The surface this binder covered was mostly helical, a stretch of leucine, isoleucine and valine side chains interspersed with arginines, glutamates and a few neutral polar groups. It belonged to a protein annotated as a cytochrome P450 from Candidatus Lokiarchaeota, and the sequence used may represent just one domain.

Target sequence: MKTFRKKDGGVIQLINKEKMMDWPVELPLIYIEYIRSERIESYGDAQKEVTKYLNSVLKDVAVPRLIEVLEGKNDEEIINALDRIENIANQNLDMARPIKPYLEDLIGKKNKDIKEKANNILELFRKEERRKELNKRRKKMKEKEDLFMQGKISAEEYADARKKYIEFRDNR

The starting design was a 79-residue minibinder that met this surface with two helices: SLEEEEAYLEELLARAERNLAEAKQDLKDYEKKHAGAGGAEKEAVQDVIDNLKKEIIILESYIDFLKEKLKKVRERKAQ

Predicted structure:
Amino acid sequence: MKTFRKKDGGVIQLINKEKMMDWPVELPLIYIEYIRSERIESYGDAQKEVTKYLNSVLKDVAVPRLIEVLEGKNDEEIINALDRIENIANQNLDMARPIKPYLEDLIGKKNKDIKEKANNILELFRKEERRKELNKRRKKMKEKEDLFMQGKISAEEYADARKKYIEFRDNR
Amino acid sequence: SLEEEEAYLEELLARAERNLAEAKQDLKDYEKKHAGAGGAEKEAVQDVIDNLKKEIIILESYIDFLKEKLKKVRERKAQ
């Protein structure tokens, strides 16, 4: 159970349940209305607390609902859900990460629109993975640079590490 | 009853859509403020913008959920 104190001394409790279907239908609205009312004068640390609650509600409300739709059999509903997921992923890729396995399953479907939309979203994850690999290789090159400056490896060994990094960066 | 359930869902949907419209207007206003801001103010305004985008995502997903429930209730009433 997550809680935070209202300005008037009251307490708001966020439901820490695993599934949205256990929530009263109105509860996500009540939480978002409360959070919005508190944001008006929230900067700095207070705003970071609002962010934590919003992330929790997004993960507990929006993501599970979208997964349920993707697991269904209605292609039109799936297409509409994919449009929503793309919007989420473009704004915050980490929020869409739990949906990734379900997107991968959709690539095998015959519906062209579903396959294309799922792949567009998966491409965002592929770009993230490439960025992480580039950073990893840049860190390794930097380690070799430091060893070279300490006299522990040859200039040729450092140059090889640099060449490998540039080849990966430029070869996509 | 189905009429009572439909009316309740319609009320929730109307509230959610008002909150969404307000959040979108707030986002527009804060993005304008961000463009004119610098330094620490710009960072603070960016935090508000980031939170507004999350509010919009939550509201849009919730609205879709309500519309599906309304569709099912209306289909049951038509039987």

Every structure and every effect on binding described here was computed, and none was measured. In each round, a script made one or two replacements in the baseline, meaning the best design so far.

Round 1 tried S61F, on the binder's second helix, and gave a predicted gain. The serine had rested against the target's Ala62 alone, whereas the phenylalanine also reached its Val61 and Arg65. The ring probably covered nonpolar surface that a small polar side chain left unused. S61F entered the baseline.

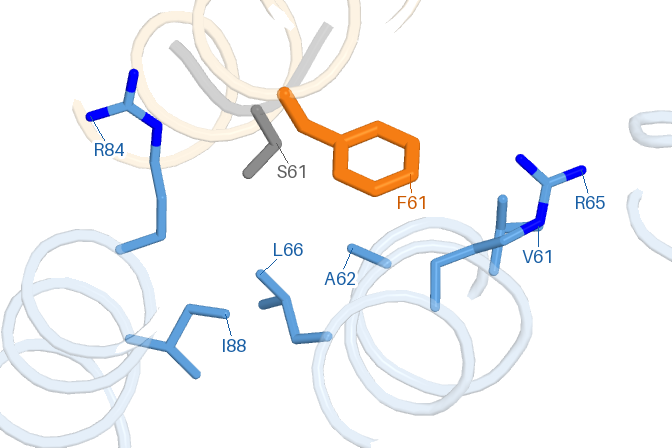
S61F beside target Val61, Ala62 and Arg65, with the old side chain in gray, the new one in orange and target residues in blue. The close-ups each come from a single predicted structure, whose polar contacts are dashed; the text goes by what most predictions agree on, which may be fewer bonds.

N51Q, earlier on the same helix, was computed to be unfavorable in round 2. The binder's Asn51 had hydrogen-bonded to target Thr51 and the backbone of Gln47, while lying against Thr51 and Leu54. Glutamine engaged only Gln47. It carries the same amide on a longer arm, which suggests that reach mattered here. Asparagine stayed.

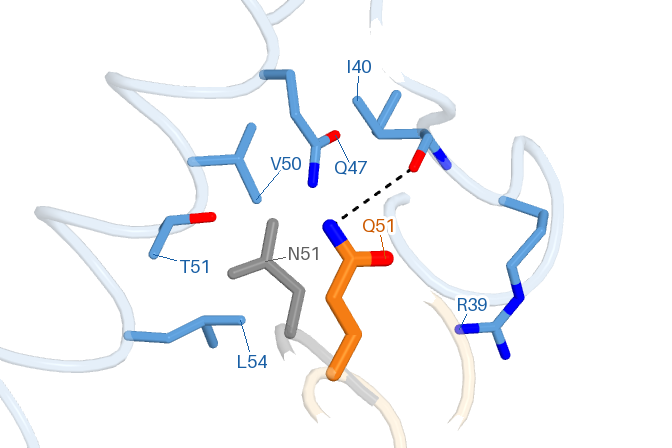
N51Q with target Gln47, Thr51 and Leu54.

Round 3 brought F61D and a large predicted loss. The model could not place this variant reliably, so there were no new contacts to inspect. Putting a short, charged group where the ring had met target Val61 and Ala62 plausibly sacrificed packing and made it costly to shed water, even with the target's Arg65 nearby. The baseline kept phenylalanine.

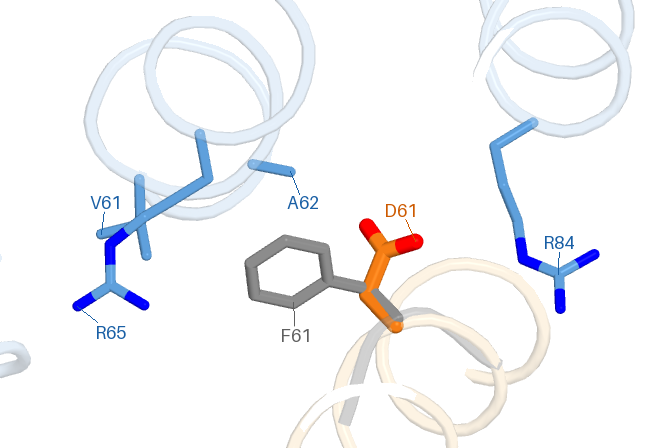
F61D laid onto the earlier design's pose, near target Val61, Ala62 and Arg65.

With D50H in round 4, the design was less likely to bind, by the model. Asp50, on the binder's second helix, had formed a hydrogen bond through its backbone to target Gln91, which histidine only grazed. Because a backbone bond needs no particular side chain, the contacts explain this result only partly. The replacement was dropped.

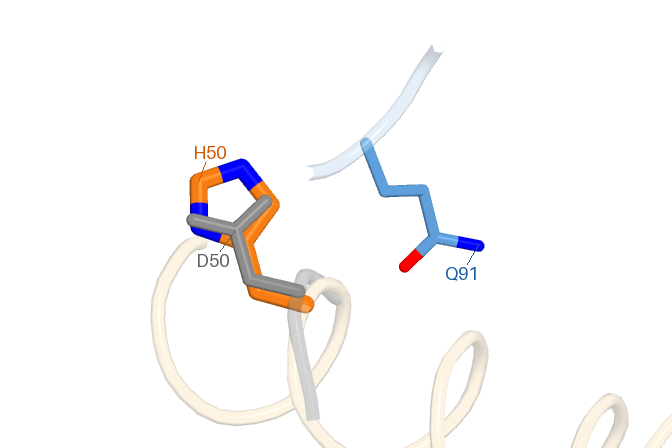
D50H next to target Gln91.

E55R, in round 5, was predicted to destabilize the complex severely. From the middle of the second helix, the binder's Glu55 had formed salt bridges with target Arg36 and Arg39 and leaned on Leu54. The variant had no dependable pose, but repulsion between the new arginine and those two is a reasonable inference. It was discarded.

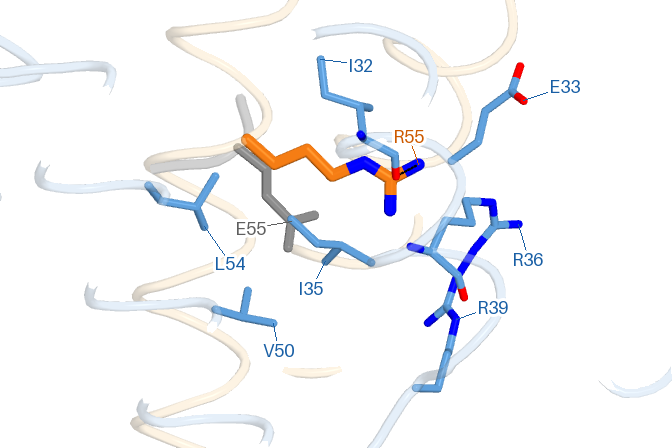
E55R among target Arg36, Arg39 and Leu54.

Round 6 moved to the first helix with E22L, which was predicted to be harmless but no improvement. The glutamate had only skimmed target Arg36, and leucine settled against it. Meanwhile, binder Asp26 gained a salt bridge to target Arg39, and binder Glu55 lost its bridge to Arg36. These shifts may have cancelled out, and the baseline stood.

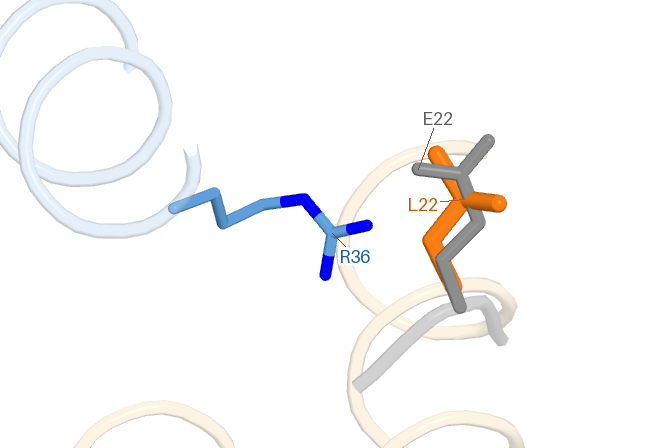
E22L alongside target Arg36.

Predicted binding was essentially unchanged by Y8Q in round 7. Tyr8, on the binder's first helix, had touched target Val25 and Glu26 and hydrogen-bonded to the latter, while glutamine hardly reached Glu26. The tyrosine's contacts apparently counted for little, though it remained in the baseline.

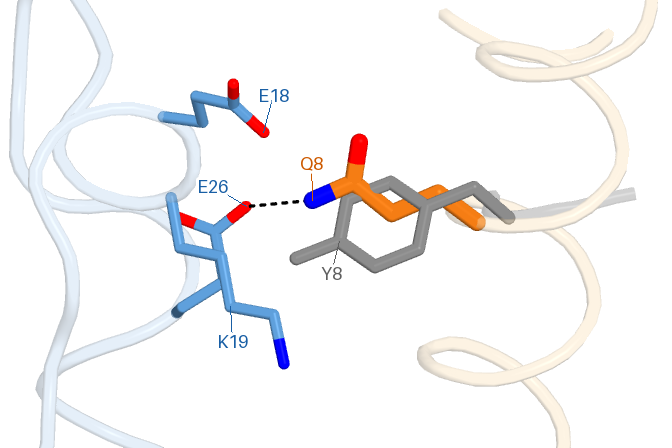
Y8Q near target Glu18, Lys19 and Glu26, with the old binder laid onto the new pose.

Round 8 combined A16K with E55R, and the pair was computed to be strongly unfavorable. Binder Ala16, on the first helix, had been in faint contact with target Leu29, and Glu55 had paired with the target's Arg36 and Arg39. No trustworthy arrangement emerged for the variant. E55R had behaved this way alone, so the lysine's effect could not be judged. Neither was kept.

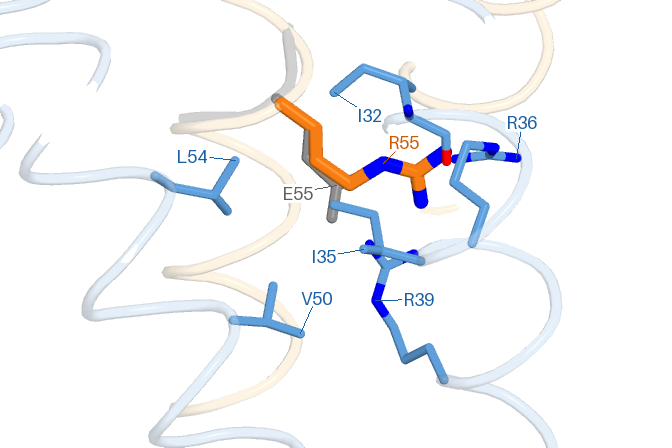
E55R laid onto the earlier design's pose, with target Arg36, Arg39 and Leu54.

N19D was predicted to be harmful in round 9. The binder's Asn19, on the first helix, had lain against target Glu33 and hydrogen-bonded to it. Aspartate has nearly the same shape but lacks the amide's donor hydrogens, and it put a negative charge beside the glutamate. That likely turned attraction into repulsion, and asparagine was retained.

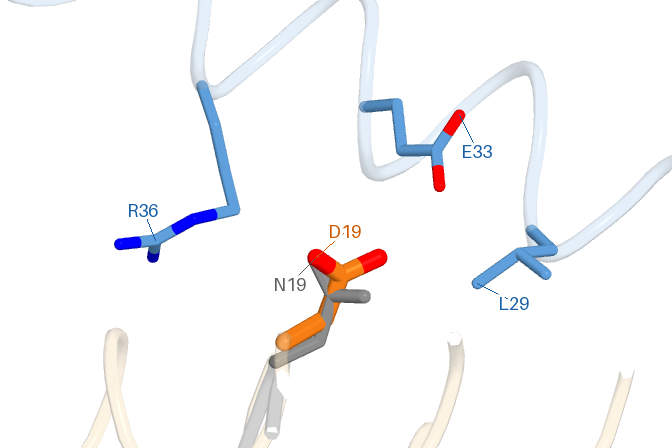
N19D with target Leu29, Glu33 and Arg36.

In round 10, F65E was predicted to stabilize the complex. Phe65, toward the end of the binder's second helix, had made only glancing contact with target Val25. Glutamate lay along target Arg65 and formed a salt bridge with it. A complementary charge seems to have been worth more than an underused ring, and F65E joined S61F in the baseline.

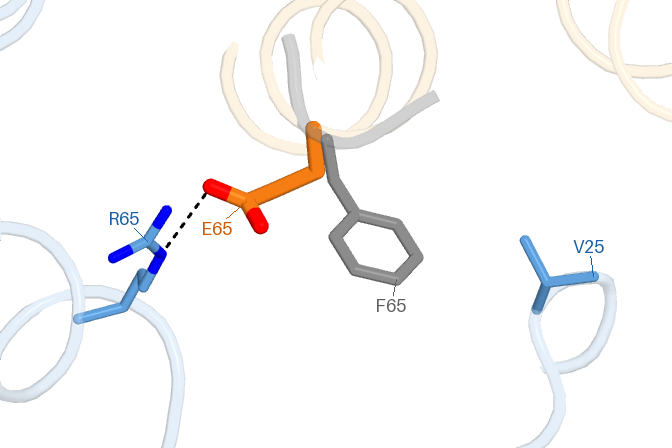
F65E with target Val25 and Arg65.

A large predicted loss followed N51S in round 11. Serine found hydrogen bonds to target Arg39 and Gln47, but gave up the asparagine's bond to target Thr51 and its packing against Thr51 and Leu54. As with glutamine, other partners apparently could not make up for the original ones. The baseline did not change.

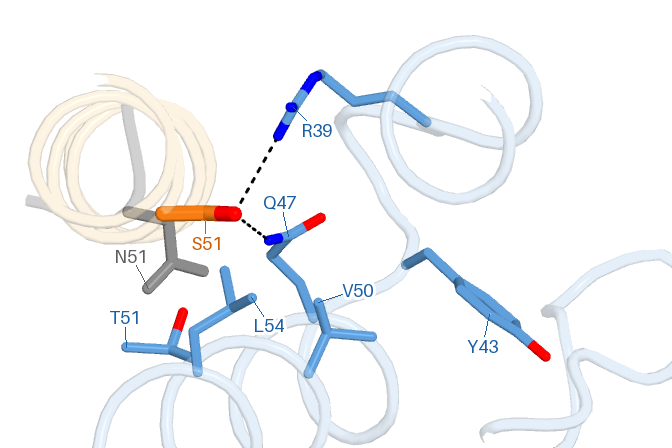
N51S amid target Arg39, Gln47, Thr51 and Leu54.

Round 12 tested D50W, which left the design far less likely to bind, by the model. In this comparison, both aspartate and tryptophan merely brushed target Gln91. Binder Glu65 lost its packing against target Arg65, but the contacts do not account for so large an effect. Aspartate stayed.

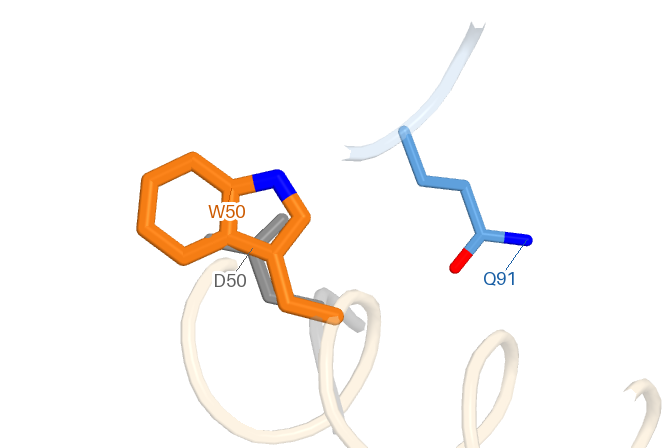
D50W beside target Gln91.

E55M was computed to be neutral in round 13. Methionine gave up the salt bridge to target Arg36, kept contact with Leu54 and added the target's Pro28 and Tyr31. Nonpolar packing may have repaid the lost charge pair. This suggests that arginine's earlier trouble involved more than the removal of an acid. With no advantage to the swap, glutamate remained.

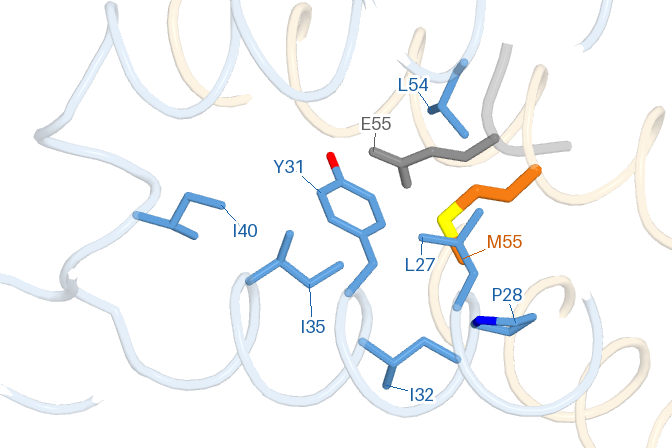
E55M among target Pro28, Tyr31 and Leu54.

Round 14 paired N51S with F61M, for a predicted loss. Serine again lacked the hydrogen bond to target Thr51. Methionine kept the ring's contact with target Ala62 but traded Val61 and Arg65 for Trp23, Leu66 and Arg84. The pair fared less badly than N51S alone, hinting that methionine suited position 61, although it was never tested by itself. Both were set aside.

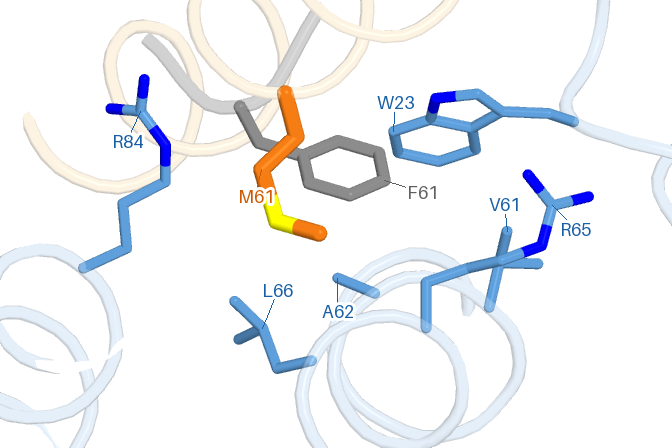
F61M with target Trp23, Ala62, Leu66 and Arg84.

Together, K28A and Y62L were predicted to be helpful in round 15. Position 28, on the binder's first helix, had no lasting contact with the target in either form. On the second helix, leucine preserved the tyrosine's packing against target Val25, Pro28 and Leu29 while losing its hydrogen bond to the Val25 backbone. Binder Leu12 also gained contact with target Leu29, as did binder Phe61 with target Leu66. The smaller side chain may have let the helices settle, or alanine may have steadied its helix, but the two effects were not separated. Both replacements were carried forward.

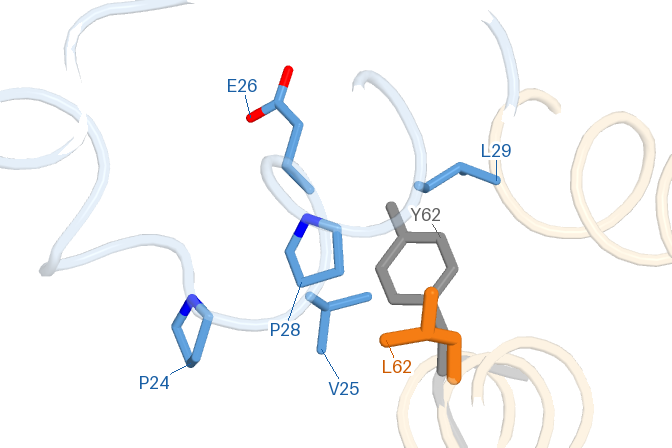
Y62L against target Val25, Pro28 and Leu29.

In round 16, D50T with N51D was predicted to be very harmful. Threonine made a backbone hydrogen bond to target Gln91. The new aspartate bonded to target Gln47 and left Thr51 and Leu54, while binder Lys54 lost its packing against target Leu54 and Gln91. This echoed other changes at position 51, but either replacement could have contributed, and neither was adopted.

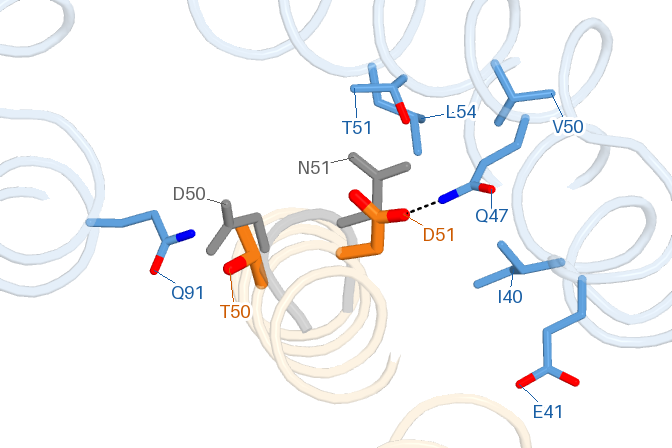
N51D and D50T with target Gln47, Thr51, Leu54 and Gln91.

The best design was therefore the baseline from round 15, carrying K28A, S61F, Y62L and F65E. By the model, it was far more likely to bind than the starting design, and its interface was predicted with confidence.

Final sequence: SLEEEEAYLEELLARAERNLAEAKQDLADYEKKHAGAGGAEKEAVQDVIDNLKKEIIILEFLIDELKEKLKKVRERKAQ

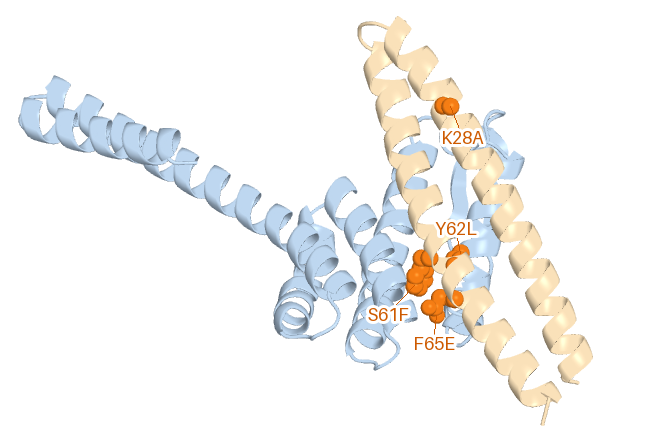
The whole final complex, with the target in pale blue, the binder in pale orange and the side chains that differ from the start as orange spheres.

Overall, the predictions favored a binder whose second helix laid nonpolar side chains across the target. Position 61 called for a large hydrophobic residue against target Val61, Ala62, Arg65 and Leu66, and leucine sufficed at position 62 against target Val25, Pro28 and Leu29. The binder's Ile57, Ile58, Leu59 and Leu66 extended this face, though they were never varied.

Around that core, the model preferred well-matched polar groups: asparagine at 51 for target Thr51, asparagine at 19 for target Glu33, and glutamate at 65 for target Arg65. Binder position 55 accepted glutamate or methionine, positions 8 and 22 tolerated the replacements tried, and position 50 did best as aspartate, for unclear reasons. The things to avoid, by these predictions, were an aspartate at hydrophobic position 61, a positive charge facing target Arg36 and Arg39, a negative one facing target Glu33, a bulky ring at 50, and changes at 51 that gave up the hydrogen bond to the target's Thr51.